Substitutions in a nanobody designed against ribosomal protein L7ae

The target was 50S ribosomal protein L7ae from Synergistales: MPLNELASRDRITGCNSVLRMLRAGKVSKIFLSREADPLVLAEIIKEAQKNAIPIEWTEKSLQLGRACAISRKTAAAGLLKK

The starting nanobody, numbered sequentially rather than by an antibody scheme, was: EVQLVESGGGVVQPGGSLRLSCAASGFTSSIDYMYWYRQAAGIERELIASISRGGSTKYVDSVKGRFTISRDNSENTMYLQMNSLRAEDTGLYYCAALGISRRGTSGDAYLYWGQGTLVTVSS

Backbone model:
């Protein structure tokens, strides 16, 4: 299952955290919900394209939150580089 | 071939107005979002506004209340009405479009870019 990678302790959650760490070059893969703010989506995708970082999609922020084992929904998550 | 072509840029006095257009062609699937970005000399391109396929709009604070983004889906064209223009609005204005591919667990999302149209606000 693609979201199983998010059970890793090397993850971050939240659009702002993902964008910050992506800009810092510390992210290896991104997960996005279609419910994310379109302004933030554009910025995350722009940075991911620049750095050739793969993106995986889900329809619902609740699904992504559950995959990250957190009690709230999240619109974005990322795997940190080892 | 995907193409985005901007038009409507020009020179205008402070307090003036301009209307930008972006014509999109070559897309085989629907365009989920369209955006306007701008780039002043010596800085990175900044996002200023978005519009969804359904017409829902969002703006950054610096343009809110002055700029209006709109979209004509029948002509695959997006517009930016810019009012109360200021010197700091000077820059190259880019249209962008977000295509999202759904293929299993491996999704592709690309921002496609136009060439830009120049807006100069000077007295």
């Amino acid at each position: 299952m693609p979201l199983n990678e998010l059970a890793s302790r090397d993850r971050i959650t939240g659009c702002n955290s993902v964008l910050r760490m992506l800009r810092a070059g510390k992210v290896s893969k991104i997960f996005l919900s279609r419910e994310a703010d379109p302004l933030v989506l554009a910025e995350i995708i722009k940075e991911a394209q620049k750095n050739a970082i793969p993106i995986e999609w889900t329809e619902k922020s609740l699904q992504l939150g559950r995959a990250c084992a957190i009690s709230r929904k999240t619109a974005a998550a990322g795997l940190l580089k080892k | 071939e995907v193409q985005l072509v901007e038009s409507g840029g020009g020179v205008v006095q402070p307090g003036g107005s301009l209307r930008l257009s972006c014509a999109a062609s070559g897309f085989t699937s629907s365009i989920d979002y369209m955006y306007w970005y701008r780039q002043a000399a010596g800085i990175e391109r900044e996002l200023i506004a978005s519009i969804s396929r359904g017409g829902s709009t969002k703006y950054v604070d610096s343009v809110k209340g002055r700029f209006t983004i709109s979209r004509d889906n029948s002509e695959n064209t997006m517009y930016l009405q810019m009012n109360s223009l200021r010197a700091e609005d000077t820059g190259l204005y880019y249209c962008a479009a977000l295509g999202i591919s759904r293929r299993g667990t491996s999704g592709d999302a690309y921002l496609y870019w136009g060439q830009g149209t120049l807006v100069t606000v000077s007295s």

All structures and binding outcomes here were computed, not measured.

The first mutant was p.Tyr59Phe + p.Leu98Arg + p.Arg102Asn + p.Leu111Lys. In CDR2, Tyr59 had grazed target Leu39; in CDR3, Leu98 had met target Ile45, Arg102 target Arg34 and Glu59, and Leu111 target Lys46 and Gln49. It was a far poorer predicted binder and could not be placed reliably. Replacing two interface leucines with positive charges, one beside target Lys46, was a plausible but unisolated cause.

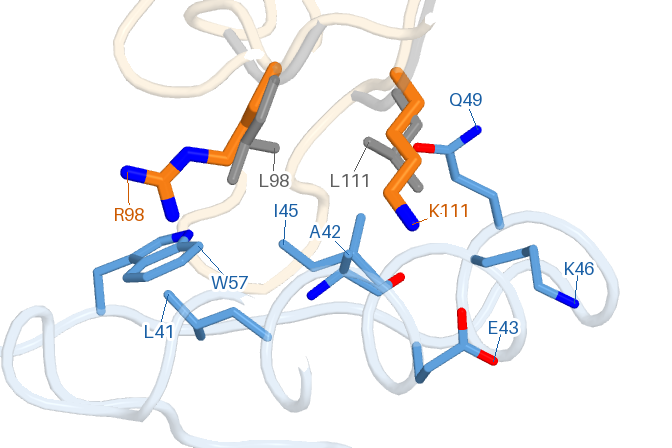
p.Leu111Lys and p.Leu98Arg overlaid on the earlier pose near target Ile45, Lys46 and Gln49, with old side chains gray, new ones orange and target residues blue. Dashes in these pictures mark polar contacts in a single prediction; the text counts only contacts that most of the models share.

The substitution p.Arg102Ala removed an arginine that formed a salt bridge with target Glu59 but lay against the like-charged target Arg34. Predicted binding was essentially unchanged, and the starting sequence remained the working design. Alanine made no lasting contact, suggesting that the arginine's attraction and repulsion had roughly cancelled.

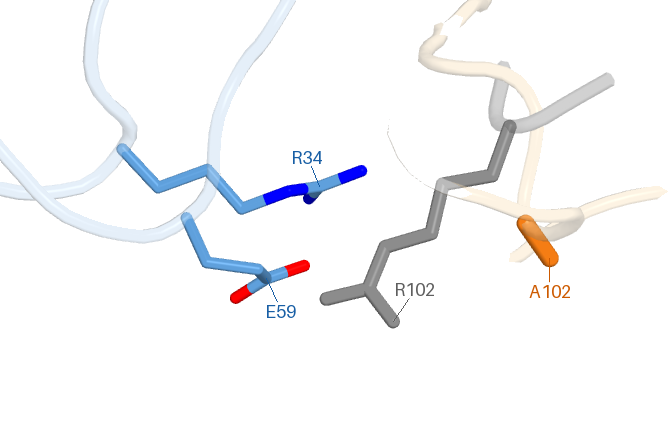
p.Arg102Ala beside target Arg34 and Glu59.

Next came p.Tyr35Asn + p.Gly107Ile + p.Ala109Lys + p.Leu111Ile. Tyr35 in CDR1 had rested on target Pro38 and Ala42, hydrogen-bonding to the proline's backbone. In CDR3, Gly107 had skimmed target Ile55 and Trp57, Ala109 had met target Ile45 and Trp57, and Leu111 target Lys46 and Gln49. The modelled interface deteriorated sharply, leaving no dependable pose. Losing the tyrosine or crowding the hydrophobic patch could each have contributed.

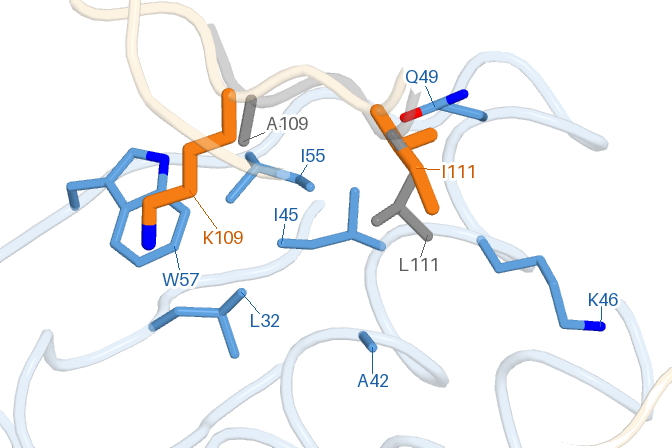
p.Ala109Lys and p.Leu111Ile overlaid on the earlier pose near target Ile45, Lys46, Gln49 and Trp57.

With p.Arg102Ile, a hydrophobic residue replaced the arginine beside target Arg34 and Glu59. This was computed to be neutral and was not kept. Isoleucine lay against target Arg34 and Trp57, and binder Thr105 gained a backbone hydrogen bond to that tryptophan. Losing the salt bridge, and framework Leu47's contact with target Glu43, may have offset these gains.

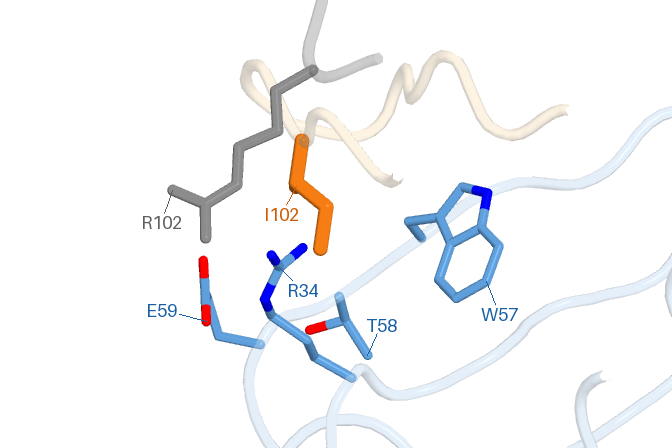
p.Arg102Ile among target Arg34, Trp57 and Glu59.

In CDR3, p.Asp108Ser replaced an aspartate that only brushed target Trp57. The mutant was a better predicted binder and became the working design. Serine lightly touched target Ile55 and Trp57, while binder Leu111 lost contact with target Lys46. These contacts did not explain the gain; shedding a charge near a hydrophobic surface possibly helped.

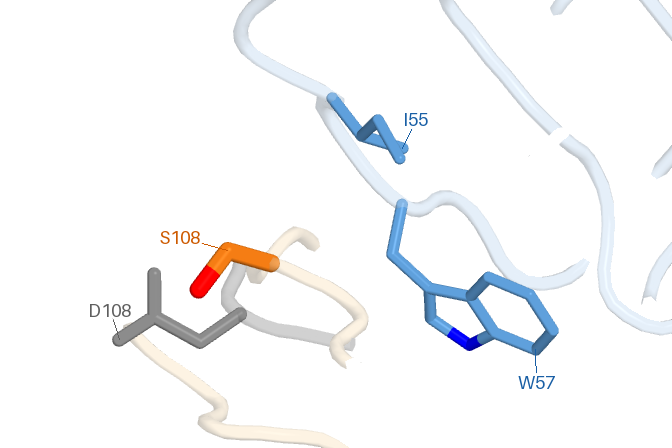
p.Asp108Ser near target Ile55 and Trp57.

The mutant p.Tyr33Thr + p.Ser50Gly + p.Ser106Gly + p.Tyr110Leu spanned all three CDRs. Tyr33 had rested on target Pro38 and Tyr110 on target Gln49; Ser50 had grazed target Pro38 and Leu39, and Ser106 target Glu56 and Trp57. Expected affinity stayed level, and the set was dropped. Gly106 made a backbone hydrogen bond with target Trp57, Leu110 retained the tyrosine's contact, and binder Thr105 reached target Thr58 and Gln63. Thr33's looser contact and the loss of binder Arg102's salt bridge may have balanced this.

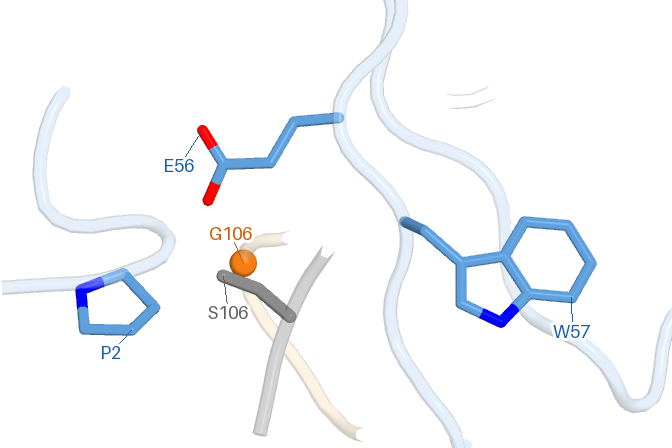
p.Ser106Gly with target Pro2, Glu56 and Trp57.

Alone, p.Ser50Gly removed the CDR2 side chain bordering target Pro38 and Leu39. It made no appreciable difference to predicted binding and was not adopted. Glycine still skimmed target Leu39, which binder Tyr35 now met, and binder Leu111 regained target Lys46. The serine appeared dispensable.

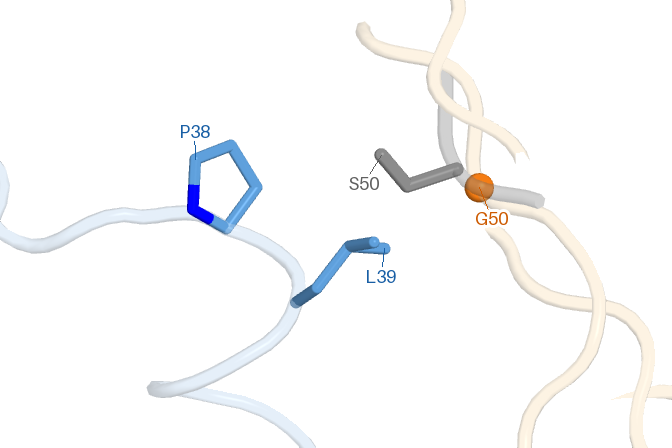
p.Ser50Gly beside target Pro38 and Leu39.

In p.Thr28Val + p.Ser50Gly + p.Ser101Tyr + p.Ser106Arg, Thr28 (CDR1) and Ser101 (CDR3) had lacked stable contacts, while Ser50 had bordered target Pro38 and Leu39, and Ser106 target Glu56 and Trp57. The modelled interface improved, and all four entered the working design. Arg106 formed a salt bridge with target Glu56 and leaned on target Pro2; Val28 and Tyr101 stayed unengaged. Binder Tyr35, Leu98 and Leu111 gained contact with target Leu39, Leu41 and Lys46, respectively. The charge pair was a plausible contributor, but no mutant isolated it.

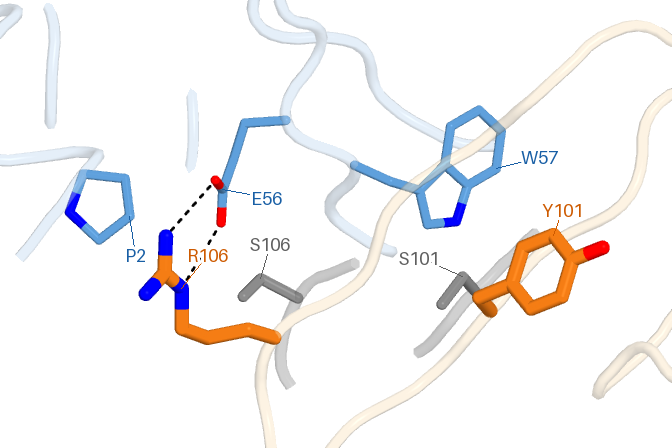
p.Ser106Arg and p.Ser101Tyr with target Pro2, Glu56 and Trp57.

The CDR3 pair p.Arg102Pro + p.Thr105Gly changed the arginine near target Arg34 and Glu59 and a threonine by then without a steady partner. It was expected to reduce affinity and was set aside. Neither new residue engaged the target, although binder Lys58 and Ile100 gained packing against target Asp37 and Arg34, respectively. Altered loop geometry may have been responsible.

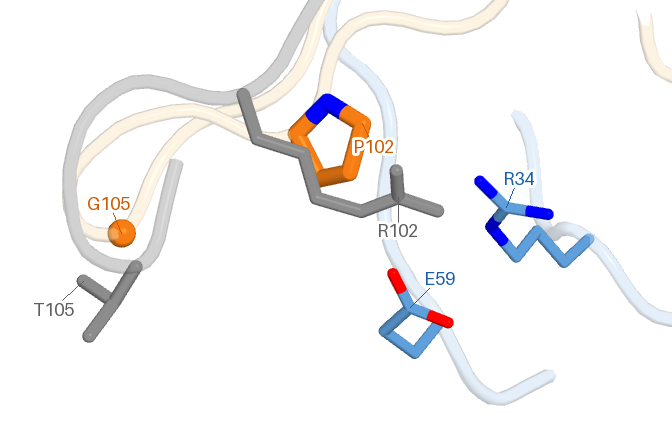
p.Arg102Pro and p.Thr105Gly with target Arg34 and Glu59.

Then came p.Gly50Tyr + p.Lys58Arg + p.Leu98Tyr + p.Arg106Lys. Gly50 had skimmed target Leu39, Leu98 had sat against target Leu41 and Ile45, and Lys58 (CDR2) and Arg106 had paired with target Asp37 and Glu56, respectively. The combination was computed to be highly unfavorable and gave no trustworthy pose. Since both charges were conserved, crowding by the tyrosines seemed the likelier cause, though this was untested.

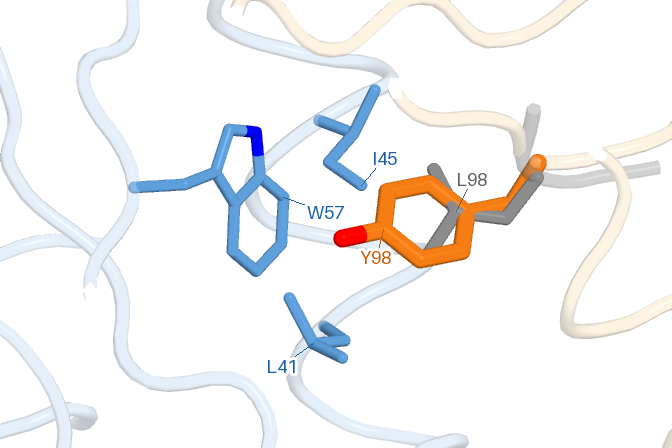
p.Leu98Tyr near target Leu41, Ile45 and Trp57.

In CDR2, p.Gly54Ser + p.Thr57Gly altered two residues without persistent target contacts. Predicted affinity held steady, and neither was retained. The new residues were equally unengaged, which probably explained the indifference.

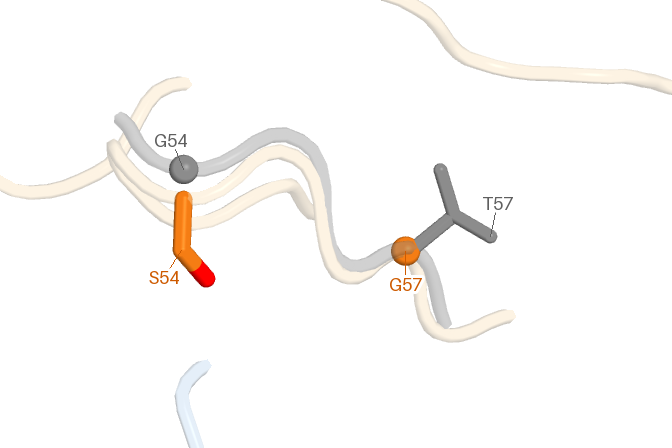
p.Gly54Ser and p.Thr57Gly, with no target residue close enough to draw.

The mutant p.Gly54Ser + p.Arg102Pro changed that free glycine and the arginine paired with target Glu59. It was expected to be a weaker binder than the working design. Neither replacement held a contact. Binder Ala109 gained target Ile45, but Leu98 lost target Leu41 and Arg106 lost target Pro2 and Glu56, suggesting a shift across CDR3.

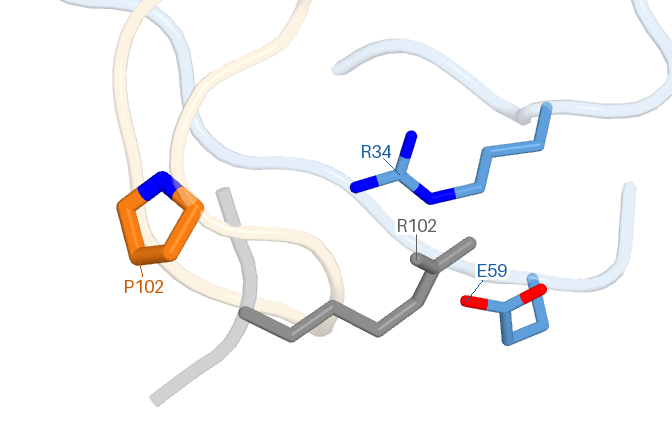
p.Arg102Pro in the double mutant, near target Arg34 and Glu59.

By itself, p.Arg102Pro again removed the partner of target Glu59. The result was a poorer predicted binder. Proline made no stable contact; binder Tyr37, Leu98 and Arg106 lost packing against target Lys46, Leu41 and Pro2, respectively. Because alanine and isoleucine had been tolerated here, albeit in the starting design, proline's constrained backbone was a likelier cause than the missing salt bridge.

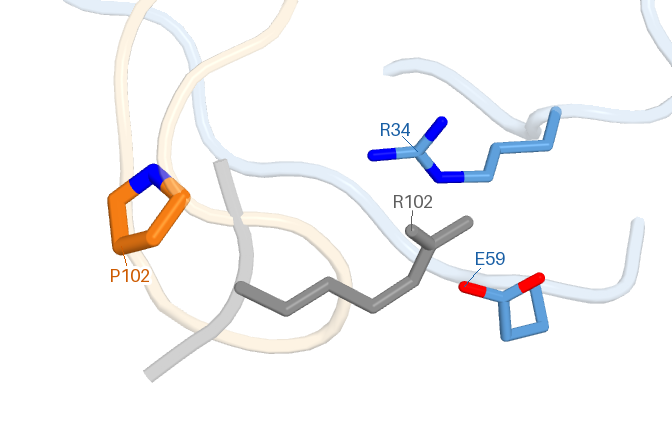
p.Arg102Pro alone, near target Arg34 and Glu59.

The single substitution p.Gly54Ser added a small polar side chain where glycine had no target partner. The modelled interface neither improved nor deteriorated, so the working design stood. Serine also made no contact, consistent with proline having caused the earlier pair's decline.

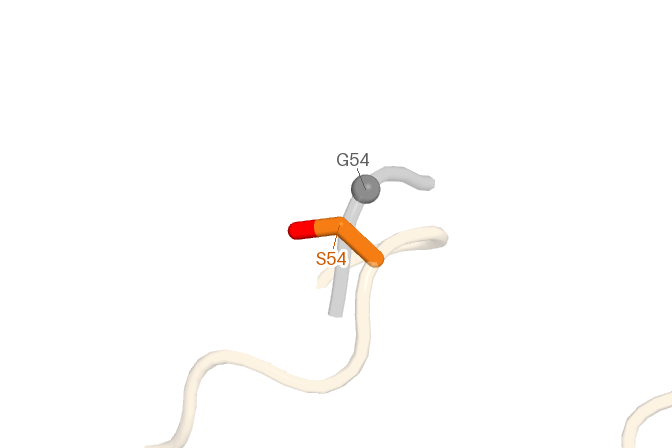
p.Gly54Ser, with no target residue within drawing range.

In p.Gly54Ser + p.Thr105Gly, neither original residue had a lasting hold on the target. The mutant was a comparable predicted binder and was not taken forward. Both positions stayed unengaged, suggesting that the threonine side chain contributed little.

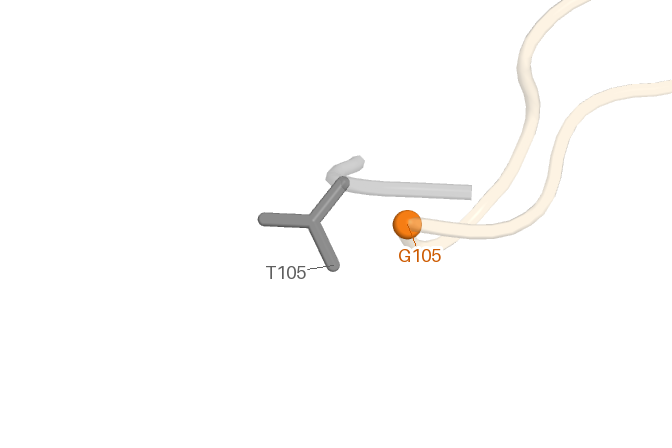
p.Thr105Gly, with no target residue near enough to show.

The pair p.Gly54Ser + p.Gly99Arg replaced glycines in CDR2 and CDR3, both without steady contacts. Expected affinity was about the same, leaving the working design in place. Neither newcomer engaged the target. Binder Lys58, Arg102 and Ala109 gained packing, perhaps compensating for the salt bridges lost from binder Asp32 to target Arg34 and from binder Arg106 to target Glu56.

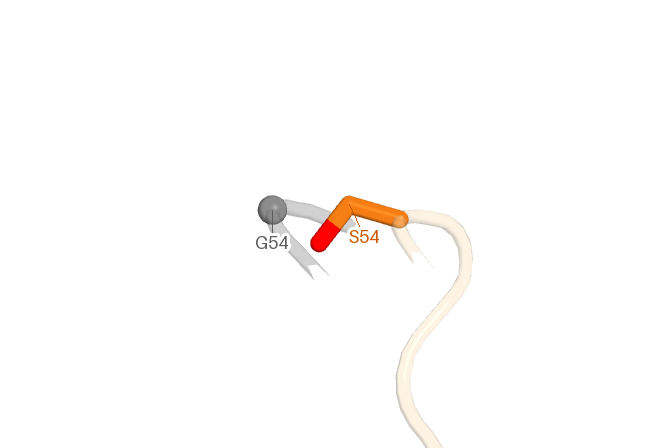
p.Gly54Ser in this pair, with no target residue close enough to appear.

With p.Ala109Trp, a large aromatic residue replaced the CDR3 alanine resting on target Trp57. This was expected to reduce affinity greatly. The new ring reached target Arg34, Leu41, Ile45 and Trp57, but binder Leu98 lost target Leu41 and binder Ile100 lost target Trp57. It apparently displaced residues that had fitted this hydrophobic patch better.

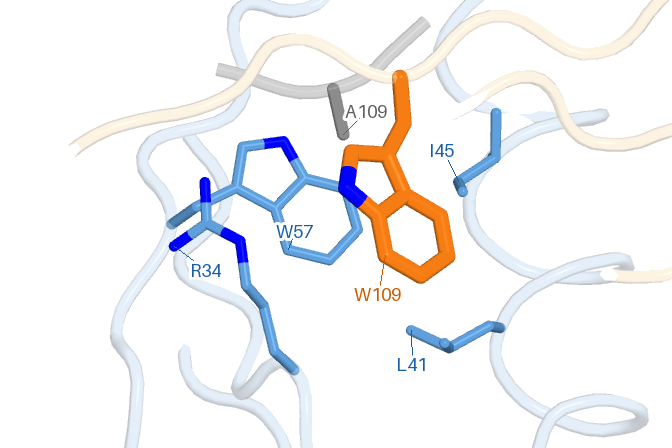
p.Ala109Trp among target Arg34, Leu41, Ile45 and Trp57.

The mutant p.Gly99Arg + p.Thr105Gly changed two CDR3 residues that lacked stable target contacts. It was computed to be favorable and became the working design. Neither new residue held the target, while binder Arg102 lost both its proximity to target Arg34 and its salt bridge with target Glu59. Direct contacts did not explain the gain. Each substitution had been neutral alongside p.Gly54Ser, so together they may have reshaped the loop by relocating a flexible glycine.

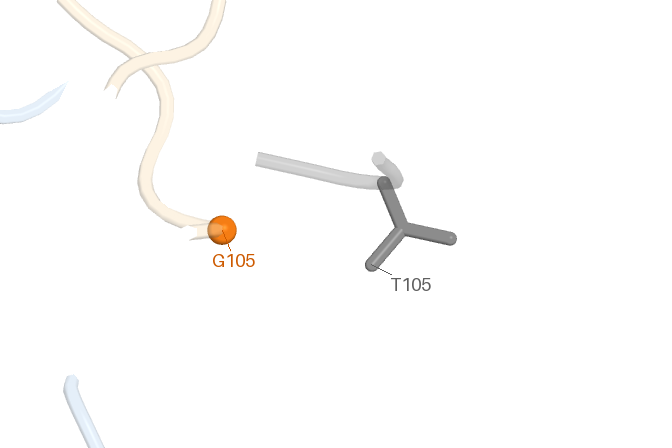
p.Thr105Gly with the old binder overlaid on the new pose and no target residue near enough to draw.

That mutant was the best design overall, a far better predicted binder than the start, with an interface modelled at moderate confidence. It carried p.Thr28Val + p.Ser50Gly + p.Gly99Arg + p.Ser101Tyr + p.Thr105Gly + p.Ser106Arg + p.Asp108Ser, and its sequence was: EVQLVESGGGVVQPGGSLRLSCAASGFVSSIDYMYWYRQAAGIERELIAGISRGGSTKYVDSVKGRFTISRDNSENTMYLQMNSLRAEDTGLYYCAALRIYRRGGRGSAYLYWGQGTLVTVSS

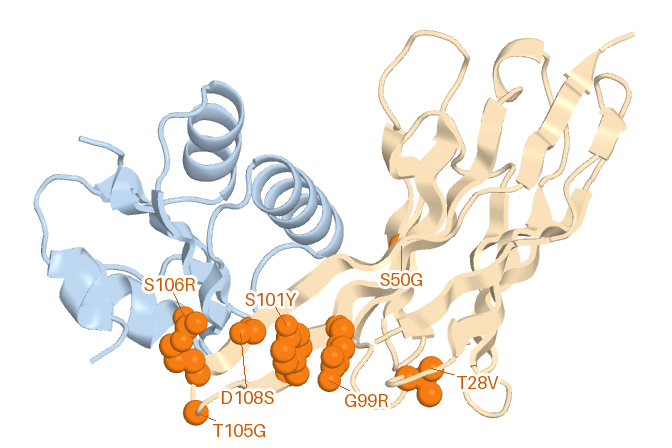
The final complex, with the target pale blue, the binder pale orange and side chains differing from the start as orange spheres.

The predictions favored aromatic and aliphatic binder residues along the target helix from Pro38 to Gln49. Tyr33, Tyr35 and Leu47 covered its beginning, Leu98 met target Leu41 and Ile45, and Tyr37, Tyr110, Leu111 and Trp113 covered target Lys46 and Gln49. Tyr35 and Tyr37 also hydrogen-bonded to the backbone of target Pro38 and to target Glu43. Around this core, binder Asp32, Lys58 and Arg106 complemented target Arg34, Asp37 and Glu56, although Arg106 also lay near the like-charged target Lys29. Target Trp57 took hydrophobic packing from binder Ile100 and a backbone hydrogen bond from binder Gly107.

Within CDR3, the predictions preferred a small residue at 109, serine over aspartate at 108, and Arg99 together with Gly105. They disfavored tryptophan at 109 and proline at 102. Less certainly, because these came only in combinations, they argued against losing binder Tyr35, adding bulk at 50, 98 or 107, and placing positive charges at 98, 109 or 111.